# Designing a nanobody against a DUF3006 family protein

The target is a DUF3006 family protein from Psychrobacillus.

Target sequence: MKKTYTLDRFDNFFGVFLLRSDESEQLLIPNGLIDNSIKEGDIVEIQKTEYSYDIALLKEETEQIKDKESSLLDQLKNNK

Starting nanobody, numbered sequentially along the chain: QVQLQESGGGLVQAGGSLRLSCTYSGQTSDLLLFGWFRQAPGKERETVATINYRSGVAQYADAVKGRFTISRDNAKDTVYLEMNSLKPEDTAVYYCASMTFSIVLSEWDNWGQGTQVTVSS

The two are predicted to dock like this:
Amino acid sequence: MKKTYTLDRFDNFFGVFLLRSDESEQLLIPNGLIDNSIKEGDIVEIQKTEYSYDIALLKEETEQIKDKESSLLDQLKNNK
Amino acid sequence: QVQLQESGGGLVQAGGSLRLSCTYSGQTSDLLLFGWFRQAPGKERETVATINYRSGVAQYADAVKGRFTISRDNAKDTVYLEMNSLKPEDTAVYYCASMTFSIVLSEWDNWGQGTQVTVSS
């Protein structure tokens, strides 16, 4: 079963992923199991495998969130 | 489930070395990590080091990097913490723990009883 997360942050041990349907739920994945191309703020789809996790960047959804945030900031800045 | 037992704690002078052992037994099929934790009186328990059960890749807290080494010996079903250049600040009860795979929530599921490490100045 695949679920969608946002990579919130890294600490010394884990990437901390927040479940997008309920951000009070965290999934901690050891740093060594996270591909270096995945950055904080990325939206990913995660599936448990037998001995690891499959983490796939949802590039289009990540870009859409960044675009929406930029548009919202422009709206707030113009306040008109 | 996995059962964990720590040993090797004791009294050591600052600058000294000590090796802790954590013997594990039981069902290991769902294991992701072993970890060492410590808790000093009046302080919150903190993660010291972790090791991936299958890959052997280790991670460390900043306070212990370059001084502590986590390792495992699968032939002896044991995880080790080699502690060098010990400081009085390293005084704590040390715990071994294990974490299983999860897709929703990651938790340290199994804990040992703890072993006291005391570093005198």
């Amino acid at each position: 079963m695949k679920k969608t997360y946002t990579l919130d942050r890294f600490d010394n041990f884990f990437g901390v992923f927040l479940l997008r349907s309920d951000e009070s739920e965290q999934l901690l994945i050891p740093n060594g199991l996270i591909d270096n191309s995945i950055k904080e703020g990325d939206i990913v789809e995660i599936q448990k495998t037998e001995y690891s996790y499959d983490i796939a960047l949802l590039k289009e959804e990540t870009e859409q969130i960044k675009d929406k945030e930029s548009s919202l900031l422009d709206q707030l800045k113009n306040n008109k | 489930q996995v059962q964990l037992q720590e040993s090797g704690g004791g009294l050591v002078q600052a600058g000294g070395s000590l090796r802790l052992s954590c013997t594990y037994s039981g069902q290991t099929s769902d294991l992701l990590l072993f970890g060492w934790f410590r808790q000093a009186p009046g302080k919150e328990r903190e993660t010291v080091a972790t090791i991936n059960y299958r890959s052997g890749v280790a991670q460390y807290a900043d306070a212990v990097k370059g001084r502590f080494t986590i390792s495992r010996d699968n032939a002896k079903d044991t995880v080790y913490l080699e502690m060098n250049s010990l400081k009085p600040e390293d005084t704590a009860v040390y715990y071994c723990a294990s974490m299983t795979f999860s897709i929703v929530l990651s938790e340290w599921d199994n804990w040992g009883q703890g072993t006291q490490v005391t570093v005198s100045s």

All structures and outcomes here are computed predictions, untested by experiment.

1. The candidate carries three mutations in the binder's CDR3: S102→T, I103→L and L105→N. S102 forms a backbone hydrogen bond to target Y53, I103 forms one to Y5 while contacting I46 and Q47, and L105 grazes Q26. The interface is predicted to become stronger, and the candidate becomes the incumbent. Both bonds persist, L103 lies against target I46, K48 and Y53, and N105 contacts E25 and bonds to the Q26 backbone. Binder F101 gains a backbone bond to target K48. Better packing and added bonds may both help, but no single mutation can be credited.

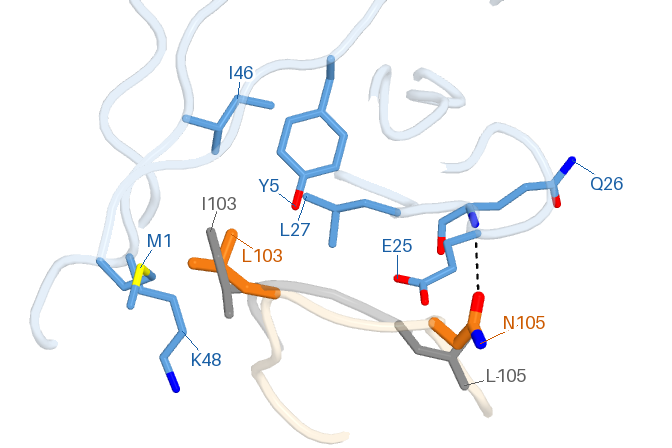
I103→L and L105→N near target Y5, E25, Q26, I46 and K48, with old side chains gray, new ones orange and target residues blue. Throughout, dashed lines are the polar contacts of just the one model drawn; only those that persist from model to model count as bonds in the text.

2. The mutations are L32→I in CDR1 and L103→T and V104→L in CDR3. L32 touches target P30, L103 contacts Y5, I46, K48 and Y53, and V104 brushes K3, E25 and Q26. This candidate is predicted to bind far less strongly than the incumbent, which stays. It cannot be placed reliably on the target. Threonine may supply too little nonpolar surface at 103, though the three effects cannot be separated.

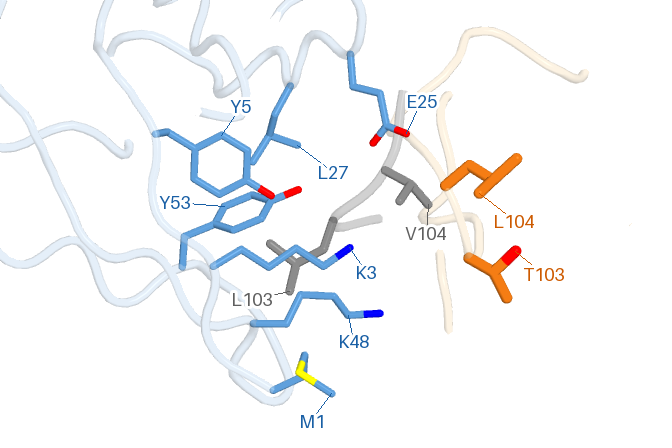
L103→T and V104→L, overlaid on the earlier pose, near target K3, Y5, E25, K48 and Y53.

3. L33→Q alters a binder CDR1 leucine that rests against target F14 and P30. The binder is expected to suffer a large loss in affinity, so L33 is retained. No dependable binding arrangement emerges. A polar amide is probably a poor partner for these two nonpolar rings.

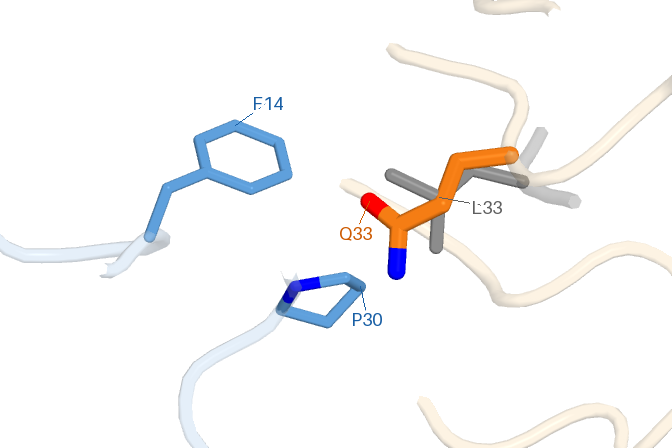
Binder L33→Q beside target F14 and P30.

4. L32→A shortens the neighboring CDR1 leucine, which touches target P30. Predicted binding deteriorates, and the incumbent stands. A32 makes no lasting contact, binder F101 loses its bond to target K48, and binder L103 leaves target Y53. A methyl group seems too short to reach the proline, and the change apparently carries into CDR3.

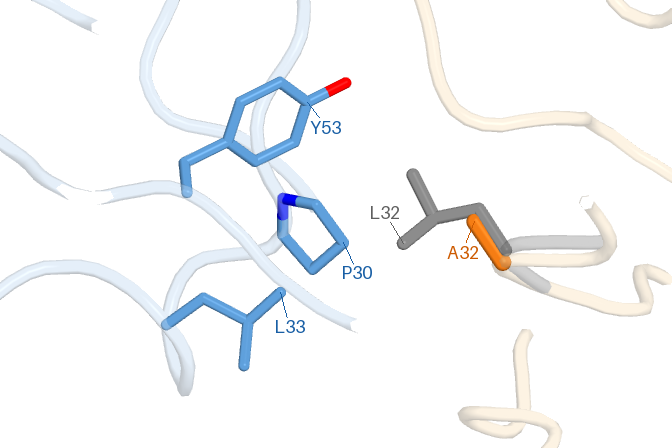
L32→A with target P30, L33 and Y53.

5. N52→L replaces a CDR2 asparagine that only skims the target's L33. The modelled interface becomes stronger, and the mutation is carried forward. L52 settles against target P30 and L33, at the start of a short helix. This nonpolar patch likely suits leucine better than an amide, enough to outweigh the loss of the bond between binder F101 and target K48.

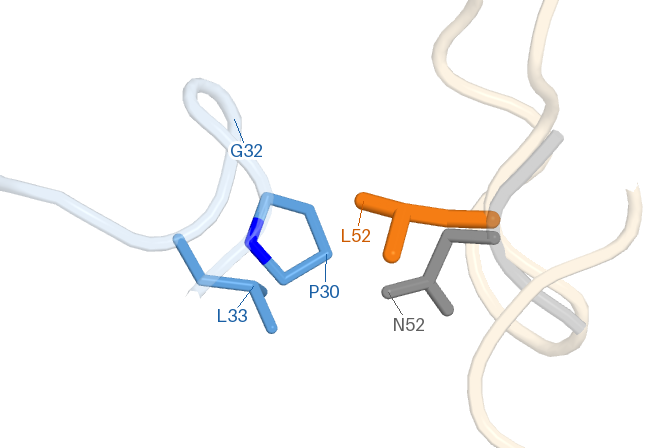
N52→L with target P30, G32 and L33.

6. T102→L changes a CDR3 residue whose backbone bonds to target Y53. The candidate is predicted to bind less strongly than the incumbent and is dropped. That bond survives and binder L52 gains target G32, but binder L103 loses Y53 and N105 loses its bond to Q26. The larger side chain may shift the loop along the target's strands.

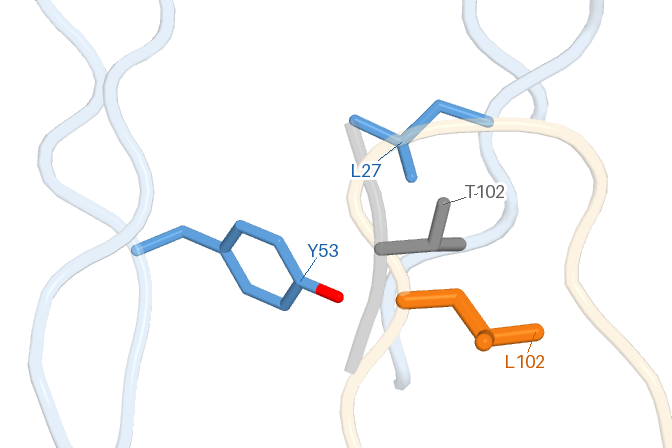
T102→L between target L27 and Y53.

7. F101→N removes a CDR3 aromatic ring that contacts target K48, Y51, S52 and Y53. The binder shows about the same computed affinity as the incumbent, which is kept. N101 still touches Y53 and bonds to the backbone of target T49, while binder L32 also reaches Y53. The new interactions plausibly offset the lost packing, so the ring appears dispensable.

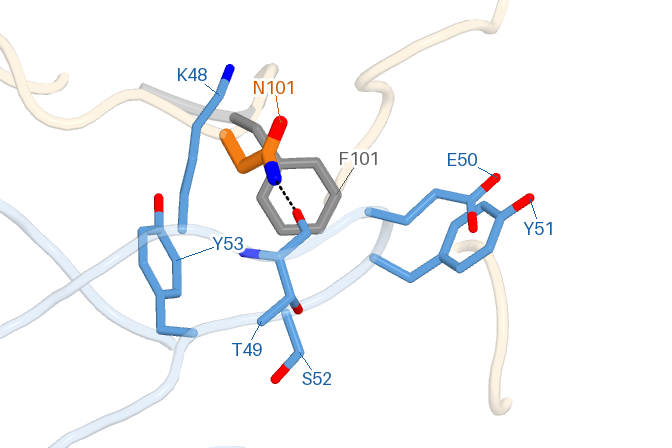
F101→N beside the target segment from K48 to Y53.

8. L32→I, now alone, exchanges the CDR1 leucine at target P30 for its isomer. Modelled binding deteriorates, and leucine stays. I32 contacts target L33 and Y53 in place of P30, and binder L52 picks up target G32. Alanine also gives up P30, which suggests that this contact depends on leucine's length and shape, beyond simple hydrophobicity.

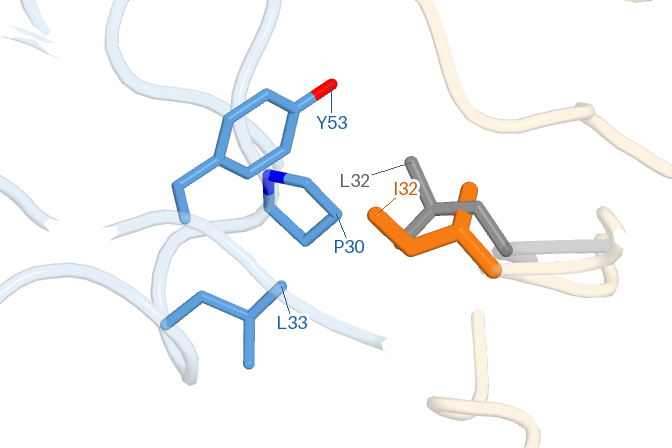
L32→I with target P30, L33 and Y53.

9. N105→E puts a negative charge on the CDR3 residue that contacts target E25 and bonds to the Q26 backbone. The interface is expected to weaken, and the incumbent is unchanged. E105 has only glancing contact with target S24, E25 and Q26, and binder L103 trades Y53 for K3. Glutamate lacks asparagine's side-chain hydrogen bond donor and is probably repelled by E25.

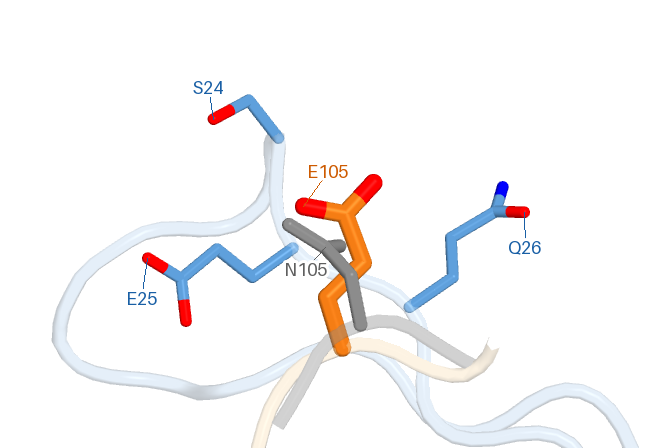
N105→E near target S24, E25 and Q26.

10. S106→V replaces a CDR3 serine that touches target L27 and L28, pairs backbone to backbone with Q26, and bonds to the L28 backbone. The candidate is predicted to bind far less strongly, so serine is kept. V106 still touches both leucines but makes neither bond, and binder N105 loses its hold on target E25 and Q26. The small hydroxyl group likely anchors the loop to this strand, which valine cannot do.

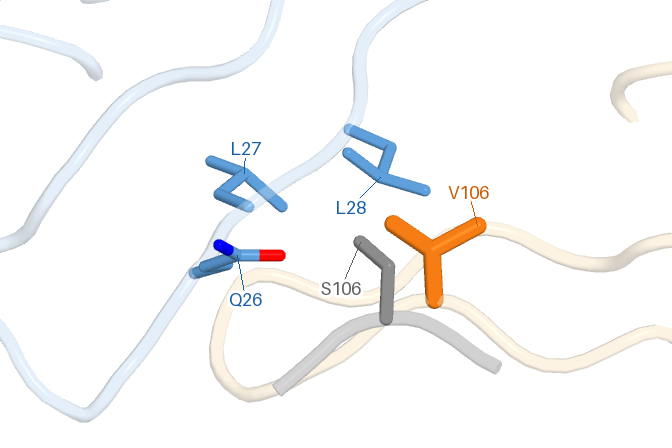
S106→V against target Q26, L27 and L28.

11. F101→P places proline at the CDR3 position contacting target K48, Y51, S52 and Y53. The binder shows a predicted gain in affinity and becomes the incumbent. P101 keeps K48, Y51 and Y53, while binder L103 loses Y53. The contacts alone do not explain the gain. Proline may stiffen the loop in its bound shape while preserving most of the packing.

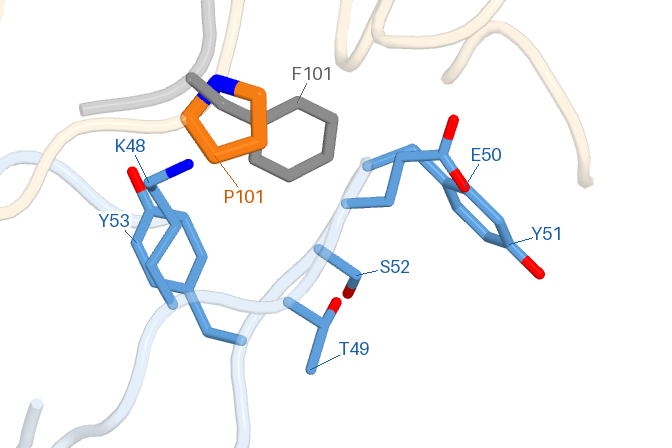
F101→P beside the target segment from K48 to Y53.

12. E107→G removes a CDR3 side chain that has no persistent target contact. Predicted binding remains comparable, and the mutation is not adopted. G107 makes no steady contact either. Binder N105 loses target E25, and both N105 and S106 lose their bonds to Q26. The contacts do not explain the tie, which cautions against treating those bonds as indispensable.

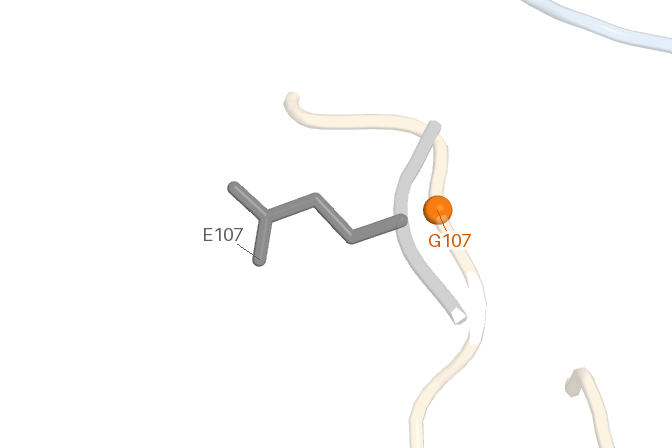
E107→G, with no target residue close enough to be drawn.

13. The candidate combines L32→Y in CDR1 with T102→L and V104→I in CDR3. L32 touches target P30, T102 bonds to Y53, and V104 lightly meets K3, E25 and Q26. The interface is predicted to become much weaker, and the incumbent remains. The complex has no trustworthy arrangement. All three side chains grow, so crowding is plausible, but only T102→L has been tried alone, with a smaller predicted loss.

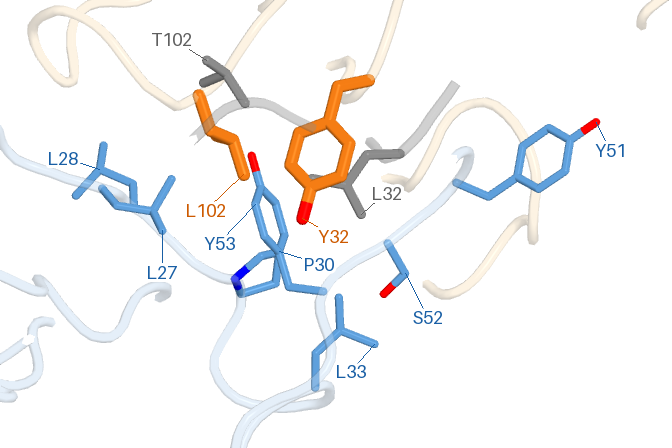
L32→Y and T102→L near target L27, P30, L33, Y51 and Y53.

14. L31→A trims a CDR1 leucine that makes only marginal contact with target Y51. The candidate is expected to bind far less strongly than the incumbent and is set aside. A31 has no steady target contact, a change too small to explain the result. L31 may instead support the loop that presents binder L32 and L33.

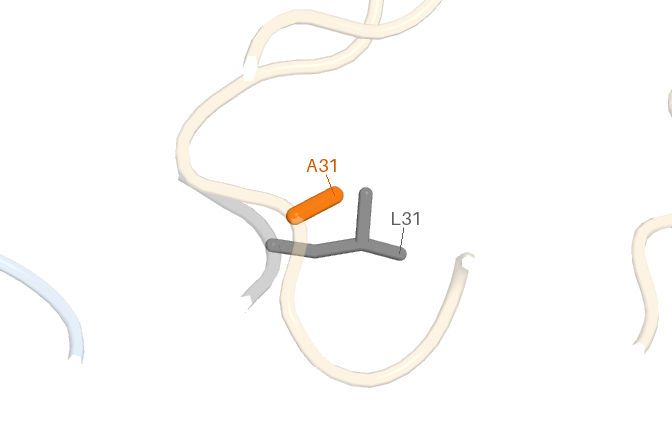
L31→A, with no target residue close enough to be drawn.

15. V104→G removes a CDR3 side chain that brushes target K3, E25 and Q26. The binder shows a computed gain in affinity and replaces the incumbent. G104 itself only grazes E25, Q26 and L27, but binder L103 gains a backbone bond to target K3, and P101 reaches target S52. Glycine's small size and backbone freedom probably let its neighbors fit more closely.

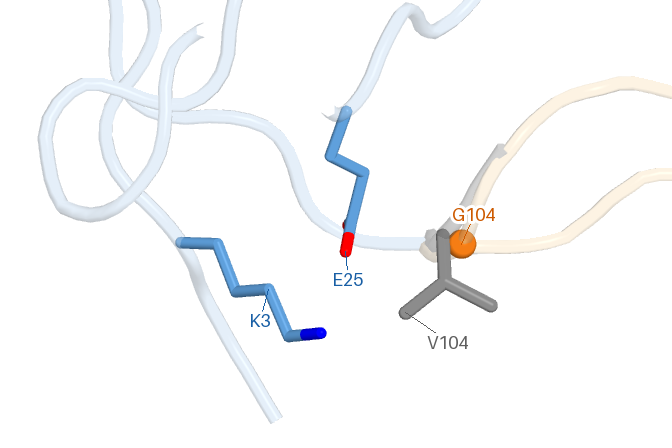
V104→G near target K3 and E25.

16. L31→A is tried on the new incumbent, where this CDR1 leucine still just reaches target Y51. Predicted binding deteriorates sharply, and L31 stays. A31 again lacks a lasting contact, and binder P101 loses target S52. The repeated result strengthens the inference that L31 has a structural role.

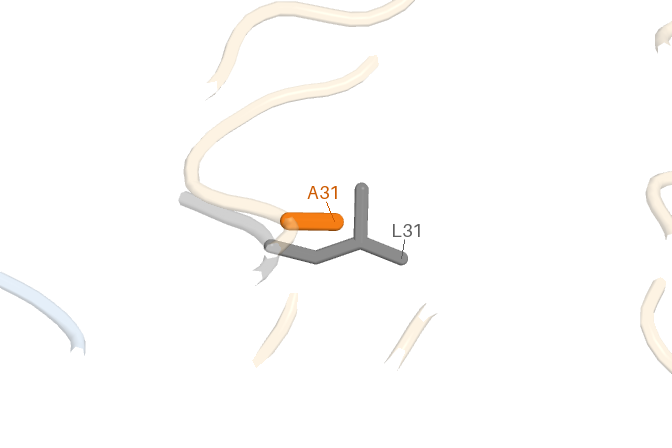
L31→A in the G104 design, with no target residue close enough to be drawn.

17. L33→K introduces a positive charge at the binder's CDR1 position facing target F14 and P30. The modelled interface becomes much weaker, and the incumbent holds. As with glutamine, the binder cannot be positioned with confidence. Both results suggest that this patch disfavors polar side chains, charged or neutral.

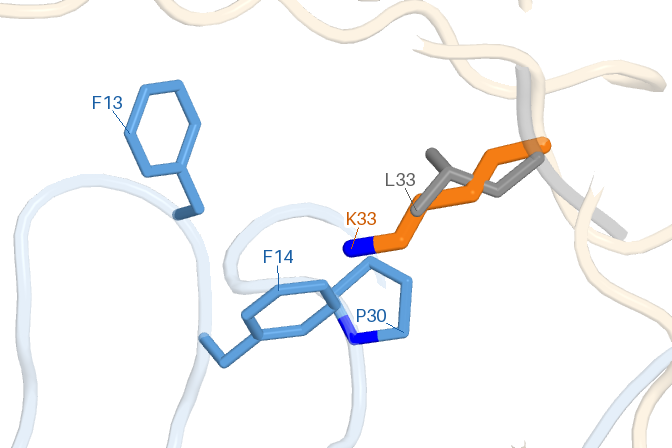
Binder L33→K, overlaid on the earlier pose, near target F13, F14 and P30.

The best design is candidate 15, which carries N52→L, F101→P, S102→T, I103→L, V104→G and L105→N. Its interface is modelled with confidence, and it is predicted to bind far more strongly than the starting nanobody.

Final sequence: QVQLQESGGGLVQAGGSLRLSCTYSGQTSDLLLFGWFRQAPGKERETVATILYRSGVAQYADAVKGRFTISRDNAKDTVYLEMNSLKPEDTAVYYCASMTPTLGNSEWDNWGQGTQVTVSS

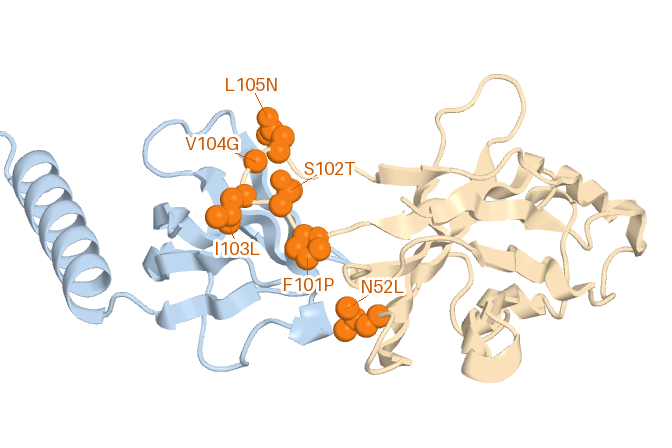
The final complex, with the target pale blue, the binder pale orange and side chains that differ from the start as orange spheres.

The predictions favor a binder that covers the target's nonpolar F14, P30 and L33 with leucines at binder positions 32, 33 and 52, and keeps leucine at 31, probably for support. Binder T47, T50 and Q59 against target F13, Y60 and D62 bonded to N12, and M99 and W108 against F14 are present at both start and finish, though untested by mutation.

In CDR3, the predictions favor a closely fitting loop that hydrogen bonds to the target's strands. It has proline at 101, threonine at 102 by target Y53, leucine at 103 against K3, I46 and K48, and glycine at 104. Small polar residues follow, with asparagine at 105 and serine at 106 bonding to the backbone of target Q26 and L28. The changes to avoid are polar or charged residues at binder position 33, alanine at 31 or 32, isoleucine at 32, leucine at 102, a negative charge at 105 and valine at 106.